Fitting a nanobody to desulfoferrodoxin

The nanobody covers a patch of bacterial desulfoferrodoxin made mostly of loops, with a few strand residues among them. This surface offers exposed backbone for hydrogen bonding, several acidic side chains, and hydrophobic spots next to histidines.

Target sequence: MEKVVFYRCIHCGNIVEMVNSSGVNVVCCGENMTALVPNTTDASTEKHVPVVEVKDGTVSVKVGSAEHPMTEEHYIQWICLVTDKGVYRRNLKPLSKPEVQFALKDEKPLEVYAYCNLHGLWKADC

Starting nanobody: QVQLQESGGGLVQAGGSLRLSCAASGRTSSKYHMGWFRQAPGKEREFVAAIEPIEGDTYDADSVKGRFAISRDNAKNTVYLQMNSLKPEDTAVYYCAAYAQGGVSRSESGVGYWGQGTQVTVSS

Here is the predicted structure of the unmutated complex.
């Protein structure tokens, strides 16, 4: 599985995933985007680190062991599952639960990312 | 690039107060996660306080809790550090910081941009 890297623009908040890297920096709003390093911001780990359960090919994710807020101003924007064969992203909306399920066939789940609009990128291994 | 300009540093007597300002320039800078760090002579730079955008939640180092208050005026793209009950050990260069990771951090490794720093000297 290829290494997954997300980049963010400090100015506008654009987030991109580098699908293929040429070694050239991605520019947004006039300067290089910042590679996101998961689990490095100061916020509650129990509300941000994804909790992952794998059963019968279903990967169930909730964020986190204590439920994260899902208000219009503060929410988990998306959850991303990385497997040995692919990368799958589920977008979340405010006022929904910070939970998602992925159904896999002949794939091994490796890691899960969650992005909080106020507290950055968070990761758990499967 | 984000440009950060600190002001308001100076000499103050122990027990006194001082208010630092950090003007941020750039596009929609009101969305930045902002903070203050300080570096005393011969010591490593340390976290002082940080503020989130939007709802404005704040984080303070234990050494300044109850004495310093960070705040933000989004209309002016300016972050403030109100410093009360100052002690000689608060003497340091104070740096404004903007975080690039989409969240605040007590570690300076999460800082994307630094100001030039402003000297605060607290005399006994």
């Amino acid at each position: 599985m290829e290494k997954v890297v997300f980049y963010r623009c400090i100015h506008c908040g654009n987030i991109v995933e580098m699908v293929n890297s040429s070694g050239v920096n991605v520019v947004c709003c006039g300067e290089n985007m910042t590679a996101l390093v998961p689990n490095t911001t100061d916020a509650s780990t129990e509300k941000h680190v994804p909790v992952v359960e794998v059963k019968d090919g279903t990967v169930s994710v909730k964020v986190g062991s204590a439920e994260h807020p899902m208000t219009e101003e503060h929410y988990i924007q998306w959850i991303c599952l990385v497997t040995d064969k692919g990368v799958y992203r589920r977008n979340l909306k405010p006022l929904s639960k910070p939970e998602v399920q992925f159904a896999l066939k002949d794939e091994k789940p490796l890691e899960v990312y969650a992005y909080c609009n106020l507290h950055g990128l968070w990761k758990a291994d499967c | 690039q984000v440009q950060l300009q600190e002001s308001g540093g100076g000499l103050v007597q122990a027990g006194g107060s001082l208010r630092l300002s950090c003007a941020a320039s750039g596009r929609t800078s009101s969305k930045y996660h902002m903070g203050w760090f300080r570096q005393a002579p011969g010591k490593e730079r340390e976290f002082v306080a940080a503020i989130e955008p939007i709802e404005g939640d704040t984080y303070d180092a234990d050494s300044v809790k109850g004495r310093f208050a960070i705040s933000r005026d989004n209309a002016k793209n300016t972050v403030y550090l109100q410093m009360n009950s100052l002690k000689p050990e608060d003497t340091a260069v104070y740096y404004c910081a903007a975080y690039a990771q989409g969240g605040v951090s007590r570690s300076e490794s999460g800082v994307g941009y630094w100001g030039q720093g402003t000297q605060v000297t607290v005399s006994s």

Every structure and every effect on binding described here is predicted by computation, not measured. Numbering runs sequentially along each chain and follows no antibody scheme.

At the start, the binder's CDR1 lies by target Ile10 and His11, and its CDR2 by target Glu73 and His119. CDR3 makes hydrogen bonds along the target's backbone and a salt bridge to target Asp42. Each mutant is built on the running best and compared with it.

The first mutant is G103P in CDR3, where the glycine only grazes target Thr41, Leu118 and His119. According to the structural model, the edit decreases binding. Proline rests against Thr41 and His119, but the binder shifts and its Tyr32 loses a hydrogen bond to target His11. The rigid ring probably forces a less suitable loop shape.

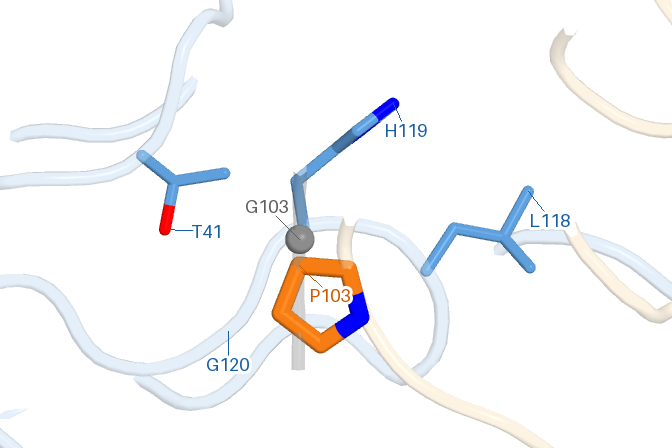
G103P beside target Thr41, Leu118, His119 and Gly120, with the old side chain in gray, the new one in orange and target residues in blue. Dashes in these pictures mark polar contacts in a single prediction; the text follows the consensus of the predictions, so the two can differ.

Y99W and Y113K come together in CDR3. Binder Tyr99 brushes target Ile10, while binder Tyr113 lies against Ile10 and hydrogen-bonds to target Glu31. Predicted binding strength seems lower than for the running best. Lys113 forms a salt bridge with Glu31 but gives up the tyrosine's packing, and Trp99 adds no real contact. Either edit could be responsible.

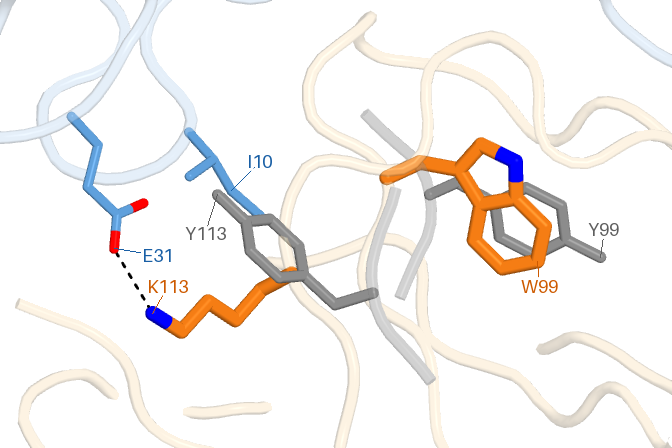
Y99W and Y113K with target Ile10 and Glu31.

Y59H replaces a CDR2 tyrosine that hardly reaches target Asp42 and His119. If the binder acquires this edit, the complex is expected to be more stable. His59 sits against Asp42 and hydrogen-bonds to it, although binder Arg106 loses its backbone hydrogen bond there. The smaller ring likely places a donor at a better distance from the carboxylate. This mutant becomes the running best.

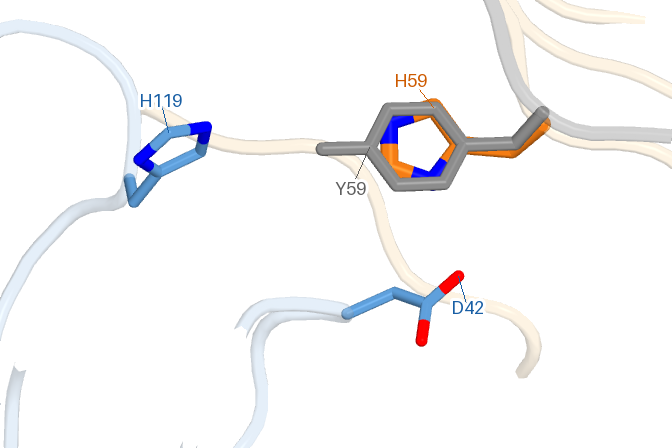
Y59H with target Asp42 and His119.

R106K changes the CDR3 arginine that forms the salt bridge with target Asp42. In this variant, the binder's modelled hold on the target is about the same. Lysine keeps both the bridge and the packing, suggesting that either positive side chain serves. The running best retains arginine.

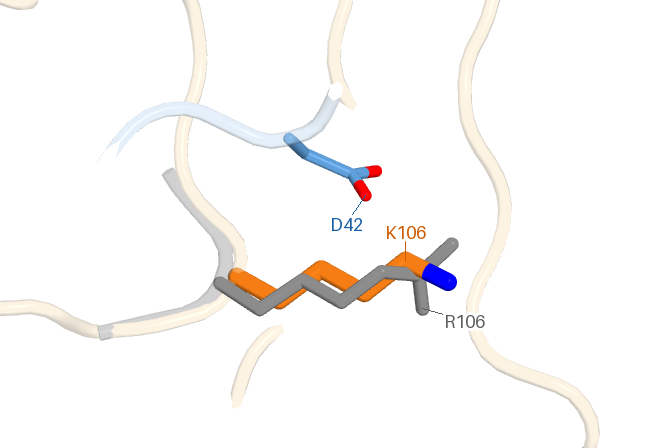
R106K with target Asp42.

The next mutant pairs R27Y with Y99F. In CDR1, Arg27 rests on target His11 and Cys29, while in CDR3, Tyr99 only skims target Ile10. The model indicates that the pair increases binding. Tyr27 settles onto Ile10, Phe99 stays at the margin, and binder His33 and Pro53 gain contact with target Leu118. An aromatic ring plausibly suits the hydrophobic Ile10, but the effects of the two edits cannot be separated. Both are carried forward.

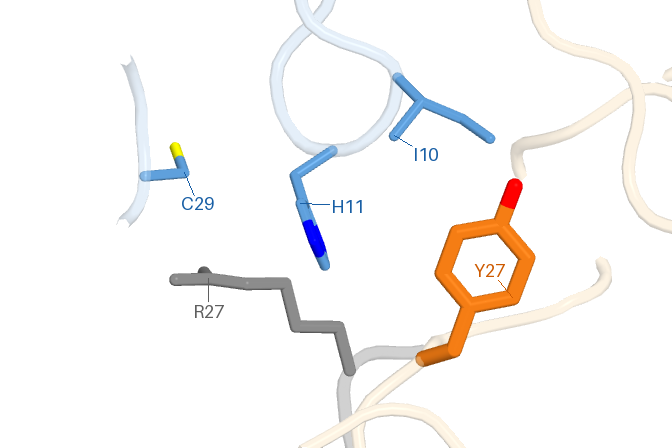
R27Y with target Ile10, His11 and Cys29.

G102S adds a small side chain to a CDR3 glycine whose backbone hydrogen-bonds to the backbone of target His119 and Gly120. Computed binding looks far weaker than for the running best. Serine keeps those bonds and adds one to the backbone of target Asn117, yet binder Gln101 loses its bond to target Ala35. Even a small side chain may strain this stretch of the loop.

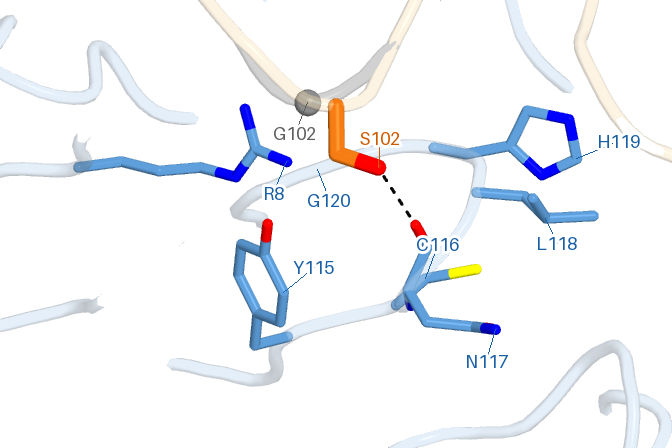
G102S with target Arg8 and Tyr115 through Gly120.

F99L and Q101F both alter CDR3. Phe99 is in faint contact with target Ile10, while Gln101 hydrogen-bonds to the backbone of target Ala35 and Val37 and leans on target Leu36. With both edits, the complex is predicted to be much less stable. The binder shifts, Leu99 has no lasting contact, and Phe101 ends up against target His11, Cys12 and Gly13. A phenyl ring cannot replace the amide's hydrogen bonds, which may explain part of the loss, though the leucine could also contribute.

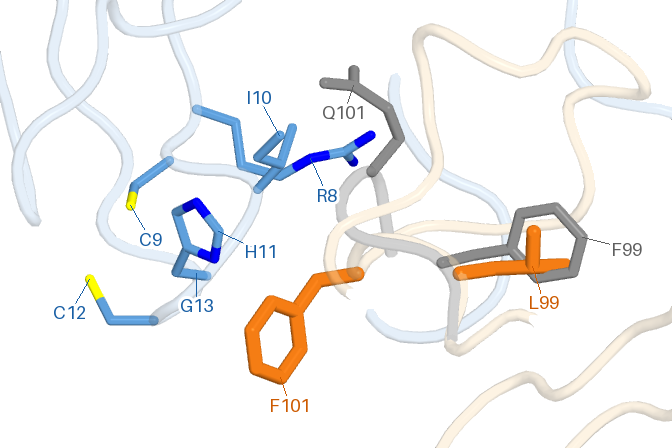
F99L and Q101F with target Arg8 through Gly13, the old binder laid onto the new pose.

G102Y puts a large ring on the binder glycine that pairs with target His119 and Gly120. Here the binder's predicted hold is far weaker. Tyr102 meets target Arg8 and Leu36, but its backbone bond to His119 is gone, as is the bond from binder Gln101 to target Ala35. The added bulk probably pries the loop out of place.

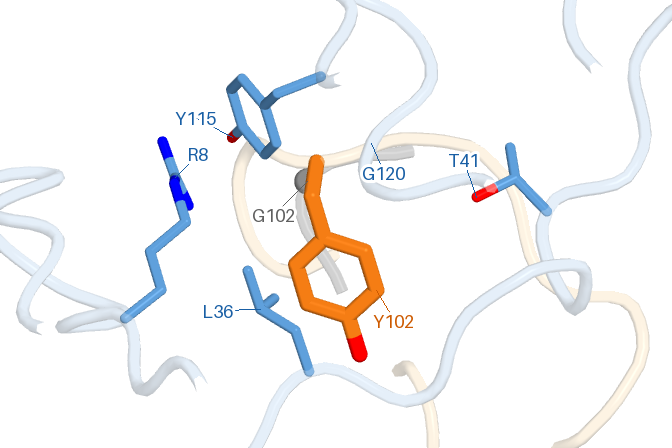
G102Y with target Arg8, Leu36, Thr41, Tyr115 and Gly120.

Y32S trims a CDR1 tyrosine that lies against target His11 and hydrogen-bonds to its backbone. According to the model, this increases binding. Ser32 makes no steady contact with the target, but binder Tyr27 now covers His11 as well as Ile10. Removing one ring may make room for the other, although the contacts explain the gain only partly. Y32S joins the running best.

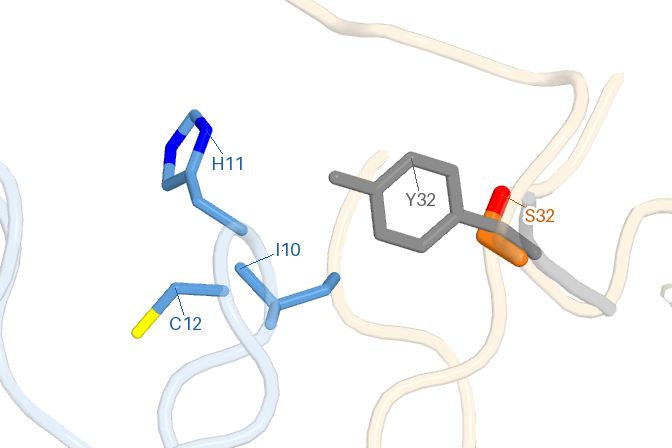
Y32S with target Ile10, His11 and Cys12.

A100F and V104Y enlarge two CDR3 residues. Ala100 touches target Thr34, and Val104 rests on target Asp42, with which it shares a backbone hydrogen bond. Predicted binding strength appears far below that of the running best. Phe100 reaches target Ile10 and Tyr104 adds a hydrogen bond to Asp42, but binder His59 loses its grip on that aspartate. The tyrosine may displace the histidine, though neither edit is tested alone.

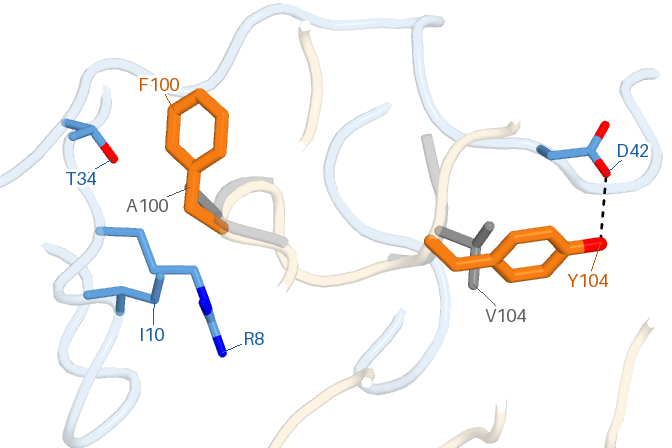
A100F and V104Y with target Arg8, Ile10, Thr34 and Asp42.

F99G removes a CDR3 ring that scarcely meets target Ile10. Assuming the binder takes this edit, the complex is expected to be far less stable. The model cannot place the binder reliably, so there are no new contacts to read. The ring likely supports the shape of CDR3 from within the nanobody.

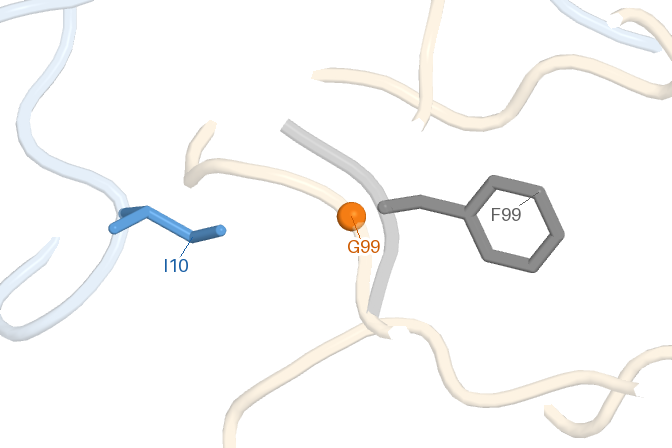
F99G with target Ile10, the variant laid onto the earlier design's pose.

Y113I replaces a CDR3 tyrosine that now rests on target Ile10 and hydrogen-bonds to target His11. The binder's computed hold is essentially unchanged. Isoleucine keeps the Ile10 contact without the hydrogen bond, and binder Val2 comes against His11. Hydrophobic contact seems to be what counts at this position. The running best keeps tyrosine.

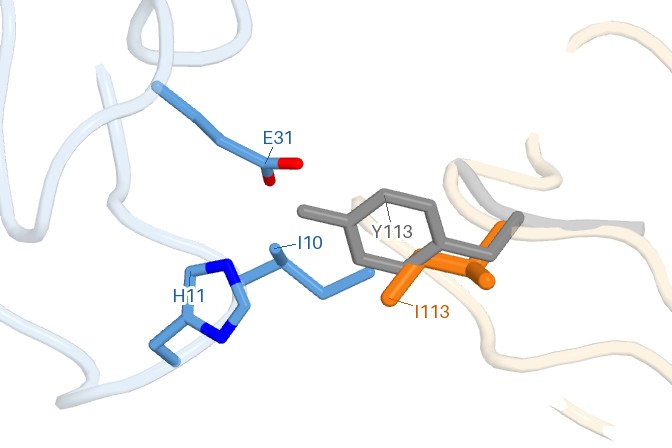
Y113I with target Ile10, His11 and Glu31.

G102Q places a flexible polar side chain on the binder glycine bonded to target His119 and Gly120. In the structural model, binding drops sharply. Gln102 retains the backbone pairing and adds hydrogen bonds to target Arg8 and the backbone of target Asn117. Binder Gln101 again loses target Ala35, so the new bonds probably come at the cost of loop geometry.

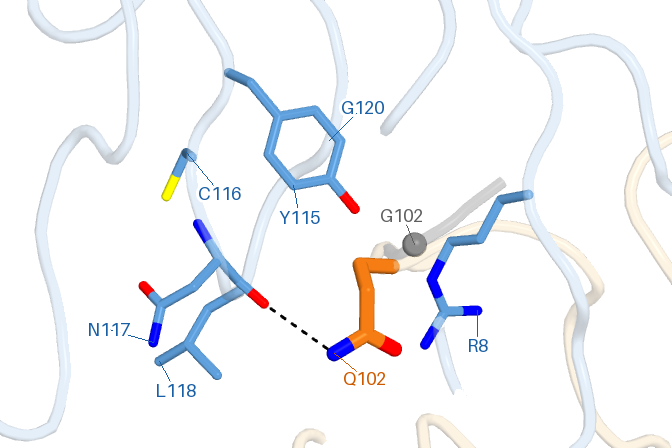
G102Q with target Arg8, Tyr115 through Leu118, and Gly120.

G102D gives the same backbone-paired glycine a negative side chain. Predicted binding strength comes out much lower than for the running best. Asp102 forms a salt bridge with target Arg8 and a hydrogen bond with target Tyr115, while binder Gln101 once more lets go of target Ala35. Small, aromatic, polar and charged replacements all share that loss, which suggests that the loop needs glycine's size or backbone freedom.

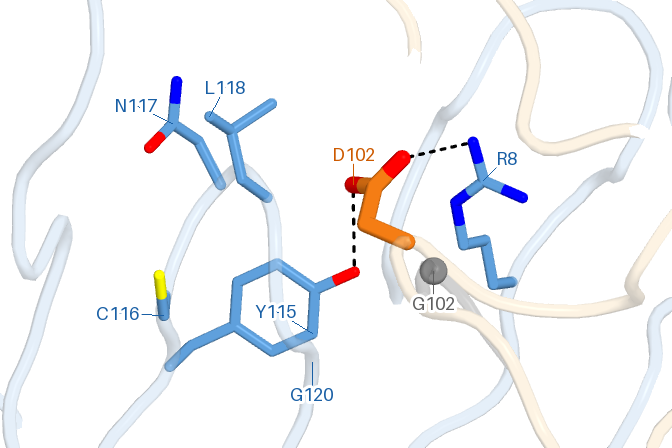
G102D with target Arg8, Tyr115 through Leu118, and Gly120.

H59Y returns tyrosine to the CDR2 position where histidine hydrogen-bonds to target Asp42. With this reversion, the complex is predicted to be less stable. Tyr59 still touches Asp42 but bonds to target His119 instead, and binder Val104 no longer nestles against the aspartate. The swap favors histidine in both directions, likely because of its bond to Asp42.

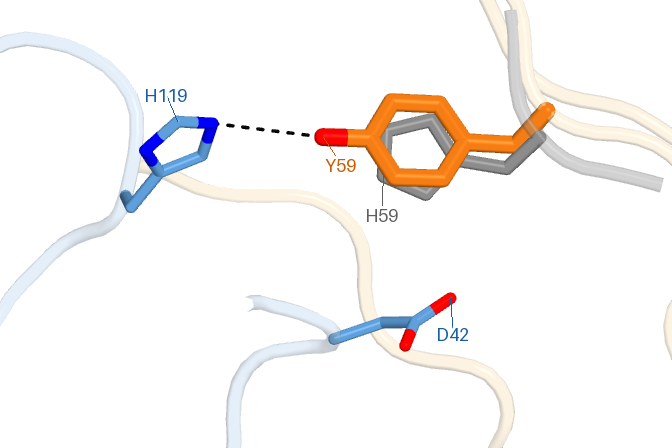
H59Y with target Asp42 and His119.

F99W enlarges the CDR3 ring that just brushes target Ile10. In this variant, the binder's modelled hold is weaker. Trp99 is no more engaged with the target, and despite some gains elsewhere, binder Tyr27, His33 and Val104 lose packing against target His11, Leu118 and Asp42, respectively. An oversized ring may disturb the loops around it.

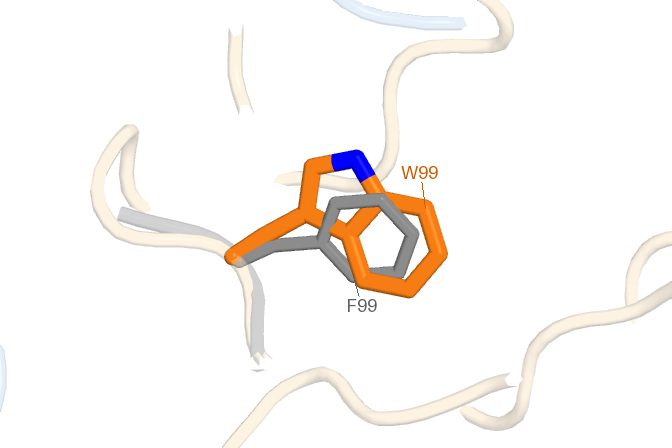
F99W, with no target residue close enough to be drawn.

I54V is paired with Q101F. In CDR2, Ile54 lies against target Glu73 and Leu118, while in CDR3, Gln101 bonds to the backbone of target Ala35 and Val37. According to the model, the pair decreases binding. Val54 keeps the same partners, and Phe101 lies over target Thr34, Leu36 and Val37 without the glutamine's hydrogen bonds. Their loss is the likelier cause, but the valine cannot be ruled out.

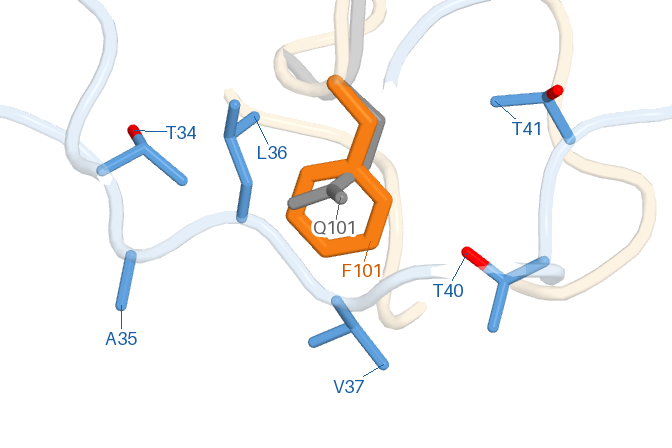
Q101F with target Thr34 through Val37, Thr40 and Thr41.

The best design overall carries R27Y, Y32S, Y59H and Y99F. It is predicted to bind far better than the starting nanobody, and its interface is modelled with confidence.

Final nanobody: QVQLQESGGGLVQAGGSLRLSCAASGYTSSKSHMGWFRQAPGKEREFVAAIEPIEGDTHDADSVKGRFAISRDNAKNTVYLQMNSLKPEDTAVYYCAAFAQGGVSRSESGVGYWGQGTQVTVSS

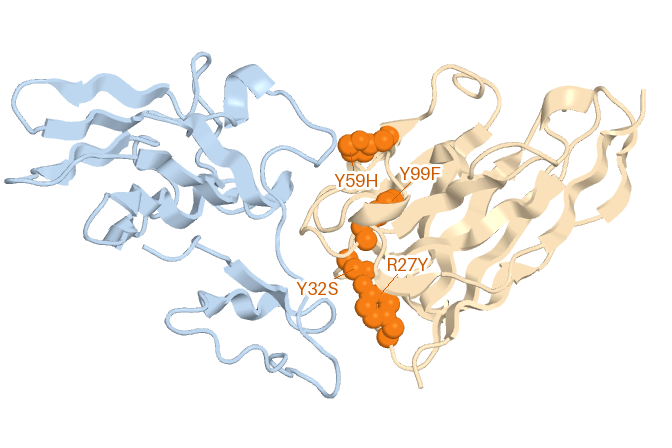
The whole final complex, with the target in pale blue, the binder in pale orange and the side chains that differ from the start as orange spheres.

Against this target, the predictions favor a CDR3 that fits closely along the target's backbone. Binder position 102 should stay glycine, paired with target His119 and Gly120, and glycine is preferred to proline at 103. Glutamine at binder position 101 appears suited to the backbone of target Ala35 and Val37, though it is only replaced alongside other edits. At binder position 99, a ring the size of phenylalanine is favored, probably as internal support.

Around target Asp42, the predictions favor binder His59, with Val104 alongside and either arginine or lysine at 106. At target Ile10 and His11, the preferred arrangement on the binder is tyrosine at 27, a small serine at 32, and tyrosine or isoleucine at 113. The binder changes to avoid are a side chain at 102, glycine or tryptophan at 99, and large rings at 100 and 104 together. Extra contacts tend to bring no predicted benefit here when they cost the existing hydrogen bonds to target Ala35 or Asp42.